User: Which surface of the target does this antibody Fv cover? The target is a molybdenum cofactor oxidoreductase dimerisation domain-containing protein from Nocardioides.

Target: MMTDAGLPQPSGCQPLDPRVAIDTAVEAREGRMCVLRGTACVHDATVAIVEVSTDGGESWHEATLTGPNEPAGPVEWEHPWVPEAPGVHTLLARATDSRGRRHDVGRDRLRVSRA

Starting binder: VH: DVQLQESGPSLVKPSQTLSLTCSVTGDSITNNDWSWIRKFPGNRLEYMGYVSKGGGTEYNPSLKSRISITRDTSKNQYYLDLNSVTTEDTATYYCANGLLKYWGQGTLVTVSA VL: DIVLTQSPATLSVTPGNSVSLSCRASQSIDYGLHWYQQKSHESPRLLIKFADIRESGIPSRFSGSGSGTDFTLSINSVETEDFGMYFCQQSADDIFTFGGGTKLEIK

Predicted complex (target, then binder):
Amino acid sequence: MMTDAGLPQPSGCQPLDPRVAIDTAVEAREGRMCVLRGTACVHDATVAIVEVSTDGGESWHEATLTGPNEPAGPVEWEHPWVPEAPGVHTLLARATDSRGRRHDVGRDRLRVSRA
Amino acid sequence: DVQLQESGPSLVKPSQTLSLTCSVTGDSITNNDWSWIRKFPGNRLEYMGYVSKGGGTEYNPSLKSRISITRDTSKNQYYLDLNSVTTEDTATYYCANGLLKYWGQGTLVTVSA
Amino acid sequence: DIVLTQSPATLSVTPGNSVSLSCRASQSIDYGLHWYQQKSHESPRLLIKFADIRESGIPSRFSGSGSGTDFTLSINSVETEDFGMYFCQQSADDIFTFGGGTKLEIK
Repeated sequence: MMTDAGLPQPSGCQPLDPRVAIDTAVEAREGRMCVLRGTACVHDATVAIVEVSTDGGESWHEATLTGPNEPAGPVEWEHPWVPEAPGVHTLLARATDSRGRRHDVGRDRLRVSRA
Repeated sequence: DVQLQESGPSLVKPSQTLSLTCSVTGDSITNNDWSWIRKFPGNRLEYMGYVSKGGGTEYNPSLKSRISITRDTSKNQYYLDLNSVTTEDTATYYCANGLLKYWGQGTLVTVSA
Repeated sequence: DIVLTQSPATLSVTPGNSVSLSCRASQSIDYGLHWYQQKSHESPRLLIKFADIRESGIPSRFSGSGSGTDFTLSINSVETEDFGMYFCQQSADDIFTFGGGTKLEIK
């Protein structure tokens, strides 16, 4: 969010923002399905795959891309997940673009409440 | 599920134009890129080119003066035209989507006098 | 053009044994390498996409590894249905290229 200069916030990704973002504004509870969501943005190619890890990178699962997929625009993704333990989980997401480049991992944390 | 099916002649004479149709079912062709690939005798595969979901095309430079890929969104079909064929163009021709996940069954085209 | 060199050209194996197939790119293609199986009279079947991601429905005995210029397809405990041709393909450029193939045959 660019606020100091009074400029409009861009709707697409910025030149220094070719990255994967995870939306952690979601409630998660042990034993219940949670749909993780986020975006990926690549400036000079489309996004081919987004993979998500809920275990700090030990395993990866292909997410579903859910919307427009254009260079330099945010590409939305989702991944259903059933957390198996309470506590803070490290979430990772990575994108591979249509040219085969694998981009820097998006990282965030999500607290899972006890069932 | 997306399905692709090639159709067209199996025999073409030298100097003529090879014309093939790919019929796509299970999705609109405006939602993907669509490719033509051919396999020569001896198991050599050659990517020929594609039409993008926006309607633009890119062609293998080795074929650029002879190839045209077009589409008809109302019929959900796309097409290959290869001009001025020779016996070296004898191959099995495949249509496929842009990431080459879905393939047609292939159609053998023989170029012979 | 990005040239993909597959080796060996032919690989003879007894069912139950494991094999590795090699694909080398003439320049770095990062993870833009894909593996296909093609049996006689069939269309190519995508096995591994983007170097190391198994396509849905592909048996777990197939795996891919590598990045940059050197890539490997591994088949653990080869089954009789696995015999046929294997091709690598790059998507790092707008015009894709394929390797020359490896024939996997029964020993």

Model: It covers the target's S98 to R102 loop and nearby residues, including A48, I49, E51, E62 and T96, mainly with its light chain. Numbering runs sequentially along each chain. Every structure and change in binding here is a prediction, not a measurement.

User: Light-chain G32 grazes target R99 and G100, and light-chain S91 grazes S98 and R99. Briefly: G32H plus S91T, and binding?

Model: The pair sharply impairs predicted binding, and no reliable pose emerges. Histidine may not fit where glycine lies against the loop, but this step cannot separate the mutations.

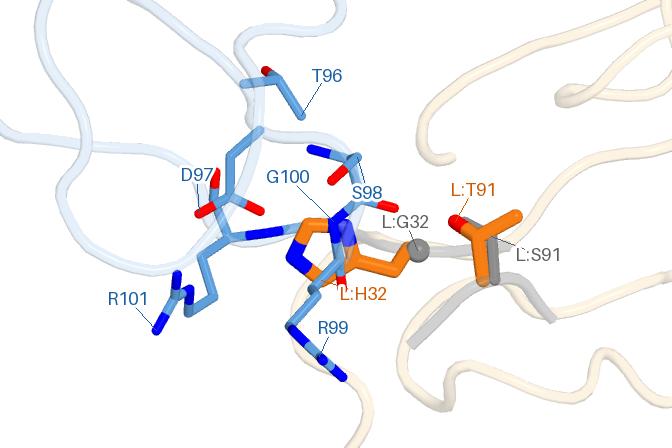
Light-chain G32H and S91T overlaid on the earlier pose near target S98 to G100, with old side chains gray, new ones orange and target residues blue. Only one of the repeated predictions is pictured each time, with dashes for its possible hydrogen bonds; some don't hold up in repeat predictions, and the text doesn't count them.

User: Light-chain Y31 hydrogen-bonds to target G100, backbone to backbone, and rests on R102. Light-chain F50 covers A48, I49, T96 and G100, and its backbone bonds to R102. Which way does affinity move with Y31Q and F50L?

Model: Downward, in the prediction, with no trustworthy pose. Losing both rings probably removes broad surfaces that seat the binder.

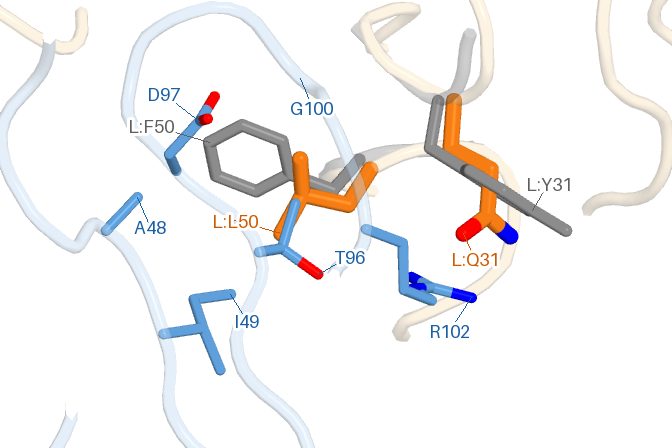
Light-chain Y31Q and F50L overlaid on the earlier pose near target I49, T96, G100 and R102.

User: Light-chain I53 sits against target I49 and E51. Should I prioritize I53N?

Model: Yes, predicted binding rises, and this becomes the working design. N53 keeps only the I49 contact, and light-chain F50 loses its bond to R102. A polar residue may suit the neighborhood of E51, but the contacts do not explain the gain.

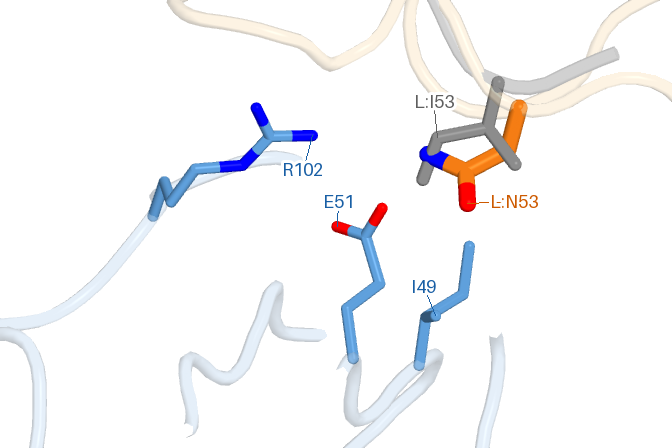
Light-chain I53N beside target I49, E51 and R102.

User: Light-chain Y31 holds target G100 and R102, while light-chain S91 brushes S98 and R99. Would Y31W with S91L hurt the grip?

Model: Yes, it is expected to weaken greatly. The new residues make the same contacts, but the pose shifts, perhaps to accommodate the extra bulk.

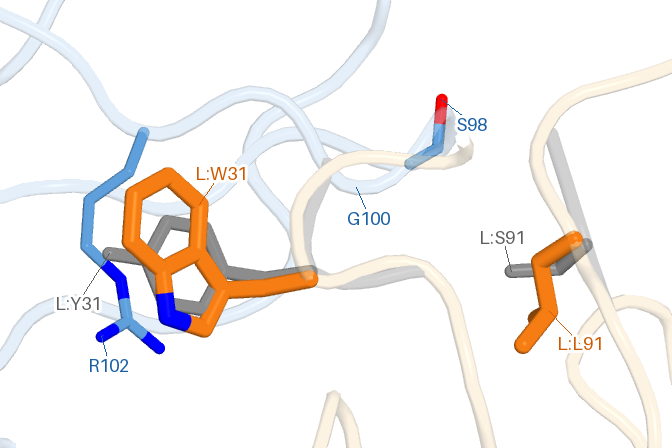
Light-chain Y31W and S91L near target S98, G100 and R102.

User: Light-chain D52 forms a salt bridge with target R102 but lies near the like-charged E51, and light-chain N53 touches I49. Would D52Y with N53I bind any differently?

Model: Yes, more strongly as modelled, so both are carried forward. Y52 lies against E51 and hydrogen-bonds to it and R102, while I53 only skims I49, E51 and E62. Light-chain F50 now reaches target S98, light-chain S91 bonds to the S98 backbone, and the light-chain A92 backbone bonds to R99.

With I53 restored, D52Y is the only difference from the start, so it accounts for the gain over that design. Tyrosine probably relieves the repulsion from E51 while still engaging R102.

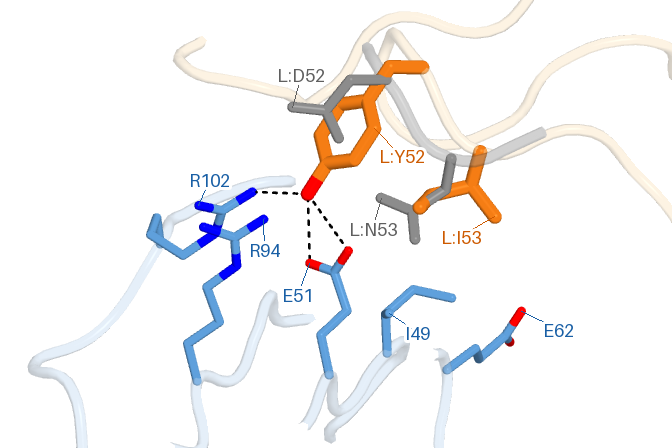
Light-chain D52Y and N53I near target I49, E51, E62 and R102.

User: Heavy-chain K53 has a salt bridge to target E70, and light-chain A92 has its backbone bond to R99. Do heavy-chain K53R and light-chain A92K weaken or strengthen the grip?

Model: They weaken the predicted grip. R53 loses the bridge and just grazes target N69. K92 keeps the backbone bond but brings positive charge to an arginine-rich loop. Either could be costly.

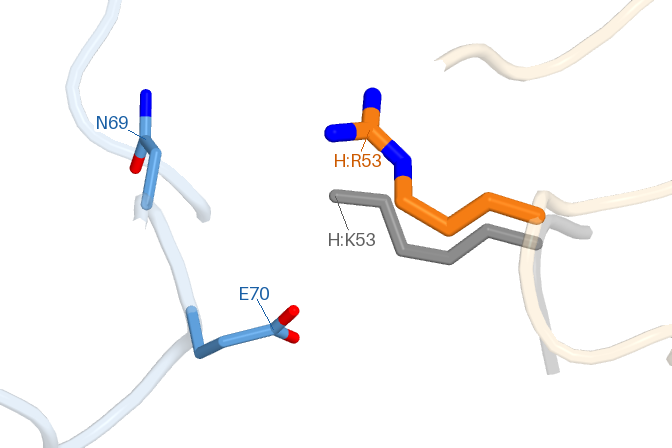
Heavy-chain K53R near target N69 and E70.

User: Light-chain K49 rests on target I49, and light-chain I53 skims I49, E51 and E62. What do K49L and I53R do to binding?

Model: They impair it in the model. R53 contacts I49 and gains a salt bridge to E62, but L49 makes no lasting contact. The new bridge may not repay the loss of lysine's reach.

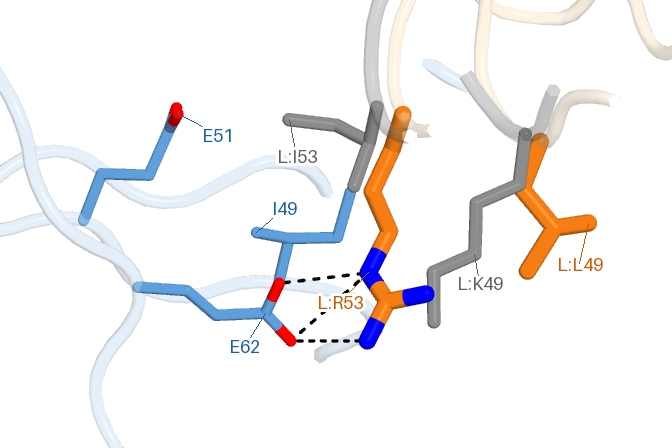
Light-chain K49L and I53R near target I49, E51 and E62.

User: Light-chain G32 grazes target R99 and G100, and light-chain D93 grazes R99. Where does affinity go with G32K and D93N?

Model: Steeply downward, by prediction, leaving no dependable pose. Lysine may crowd the loop, and both mutations make the binder more positive beside R99.

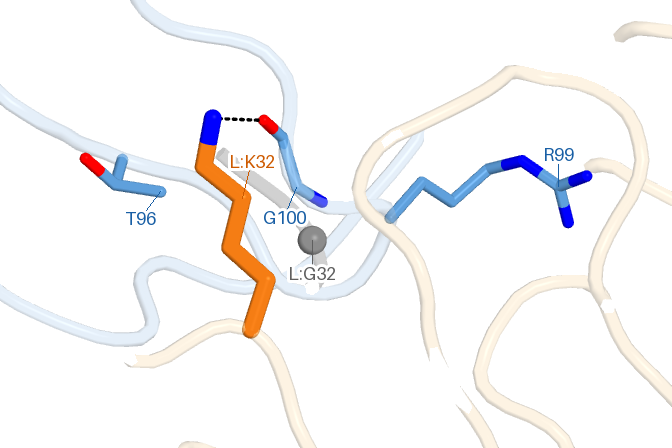
Light-chain G32K near target T96, R99 and G100.

User: Light-chain F50 covers target A48, I49, T96, S98 and G100, and light-chain Y52 links E51 and R102. Is F50R with Y52D worth prioritizing?

Model: No, computed binding falls a long way, and the pose is uncertain. Arginine seems ill suited to that largely nonpolar patch, and aspartate presumably revives the repulsion from E51.

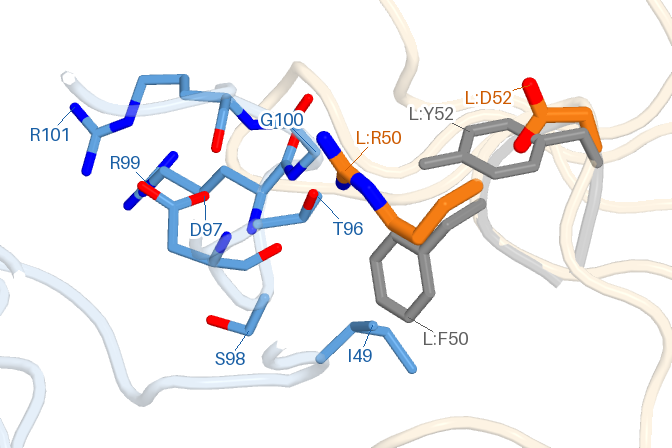
Light-chain F50R and Y52D overlaid on the earlier pose near target I49, T96 and G100.

User: Light-chain S91 bonds to the target's S98 backbone, and the light-chain A92 backbone bonds to R99. Would S91T with A92Y hurt the grip?

Model: No, the predicted grip improves, and both join the working design. T91 bonds to the R99 backbone instead, while Y92 keeps its bond and lies against R101. Light-chain I53 settles onto target I49 as light-chain K49 leaves it.

A ring against arginine plausibly helps, though neither mutation is isolated. That T91 is tolerated here points to G32H as the likelier problem in the first step.

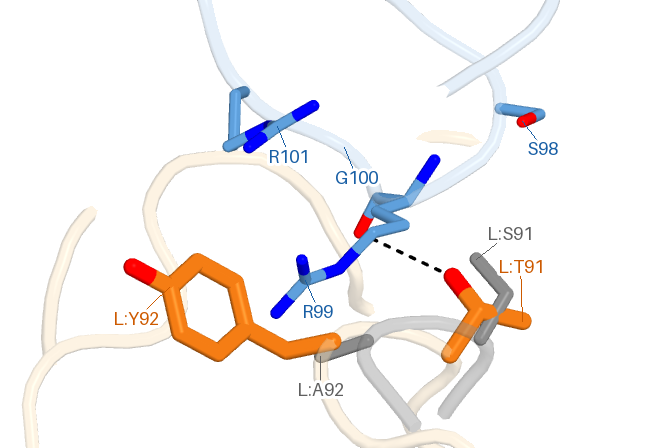
Light-chain S91T and A92Y along target S98 to R101.

User: Neither heavy-chain G54 nor light-chain F96 touches the target consistently. Would G54N with F96Y change binding?

Model: No, it is predicted to be essentially the same. The new residues make no lasting contact either, which likely explains it. The working design stands.

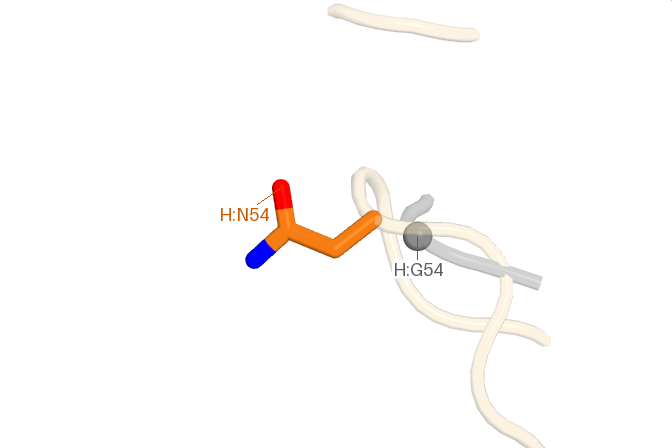
Heavy-chain G54N, with no target residue near enough to draw.

User: Light-chain D93 now has no persistent target contact. Does D93E weaken or strengthen the grip?

Model: Neither, as modelled, so it is not kept. E93 brushes target R99, and light-chain Y52 gains a hydrogen bond to R94, apparently too little to matter.

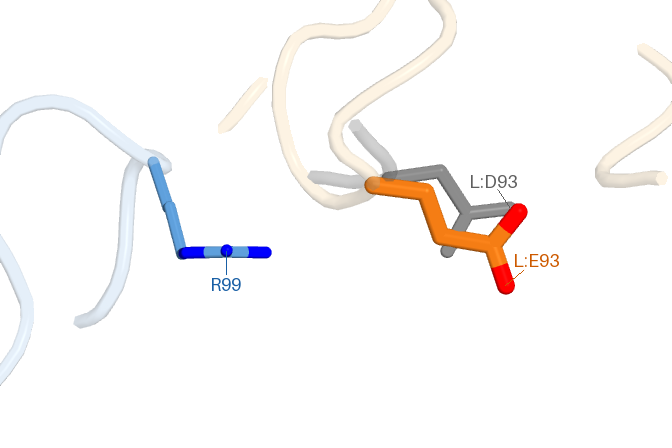
Light-chain D93E near target R99.

User: Light-chain Y31 holds target G100 and R102, and light-chain Y52 links E51 and R102. Briefly: Y31L plus Y52P?

Model: They severely impair predicted binding. L31 keeps the backbone bond and touches both residues, but P52 loses contact. Light-chain K49 regains target I49 and E62, and light-chain Y92 moves from R101 to R99, while light-chain D30 and T91 lose their bonds to the loop's backbone. Proline lacks tyrosine's hydroxyl and may distort its own loop, though L31 could contribute.

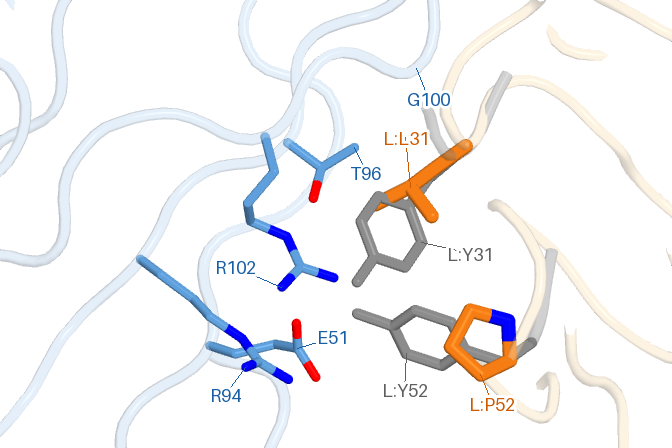
Light-chain Y31L and Y52P near target E51, G100 and R102.

User: Light-chain D30 rests on target R101 and bonds to the R102 backbone, while light-chain Y52 links E51 and R102. Which way does affinity move with D30Q and Y52D?

Model: Far downward, in the prediction. Q30 keeps only the R101 contact, and D52 trades tyrosine's contacts for a salt bridge to R102. Light-chain K49 and F50 recover their starting contacts, but light-chain T91 loses its bond to target R99 and Y92 leaves R101. The binder seems to slip back toward its original seating.

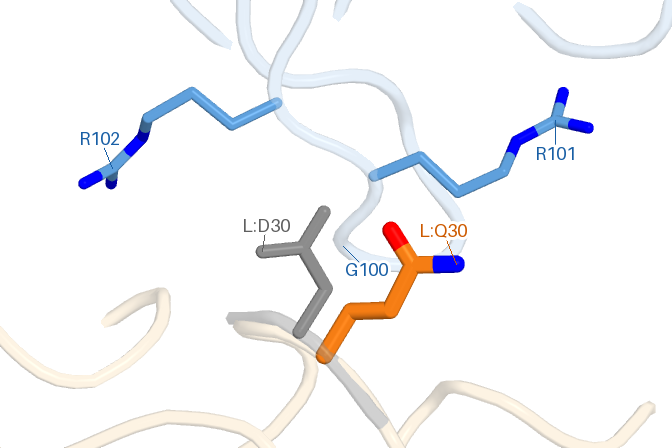
Light-chain D30Q near target G100, R101 and R102.

User: Light-chain Y31 holds target G100 and R102, and light-chain G32 grazes R99 and G100. Should I prioritize Y31N with G32T?

Model: No, expected binding drops heavily, with no convincing pose. The lost ring, crowding at position 32, or both could be responsible.

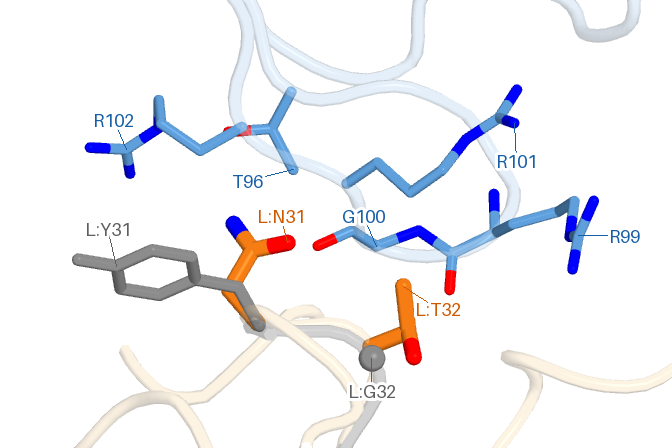
Light-chain Y31N and G32T overlaid on the earlier pose near target R99 to R102.

User: Which design comes out best, and what does this target want?

Model: The best carries light-chain D52Y, S91T and A92Y. It is predicted to bind far better than the start, with a confidently modelled interface.

Final binder: VH: DVQLQESGPSLVKPSQTLSLTCSVTGDSITNNDWSWIRKFPGNRLEYMGYVSKGGGTEYNPSLKSRISITRDTSKNQYYLDLNSVTTEDTATYYCANGLLKYWGQGTLVTVSA VL: DIVLTQSPATLSVTPGNSVSLSCRASQSIDYGLHWYQQKSHESPRLLIKFAYIRESGIPSRFSGSGSGTDFTLSINSVETEDFGMYFCQQTYDDIFTFGGGTKLEIK

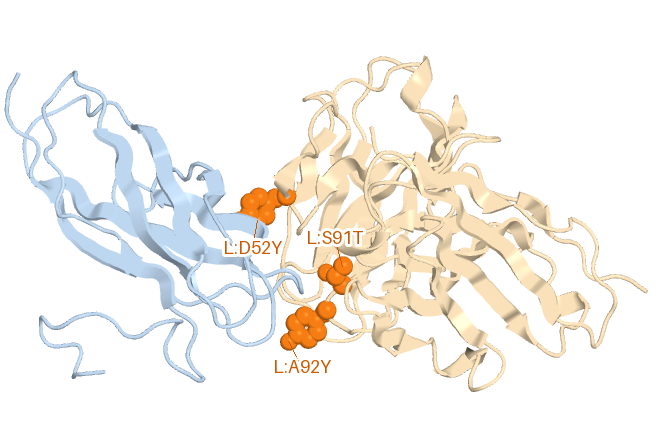
The final complex, with the target pale blue, the binder pale orange and side chains that differ from the start as orange spheres.

The predictions favor light-chain aromatics around the target's loop: Y31 against R102, F50 over A48, I49, T96, S98 and G100, and Y92 against R101. At light-chain position 52, they favor a neutral tyrosine that bonds to both E51 and R102. Light-chain D30 and T91 suit as short polar partners for the loop's backbone, while position 53 accepts isoleucine or asparagine beside target I49.

They disfavor replacing light-chain G32, Y31, F50 or Y52, or adding positive charge near the target's arginines, although those warnings all rest on paired mutations.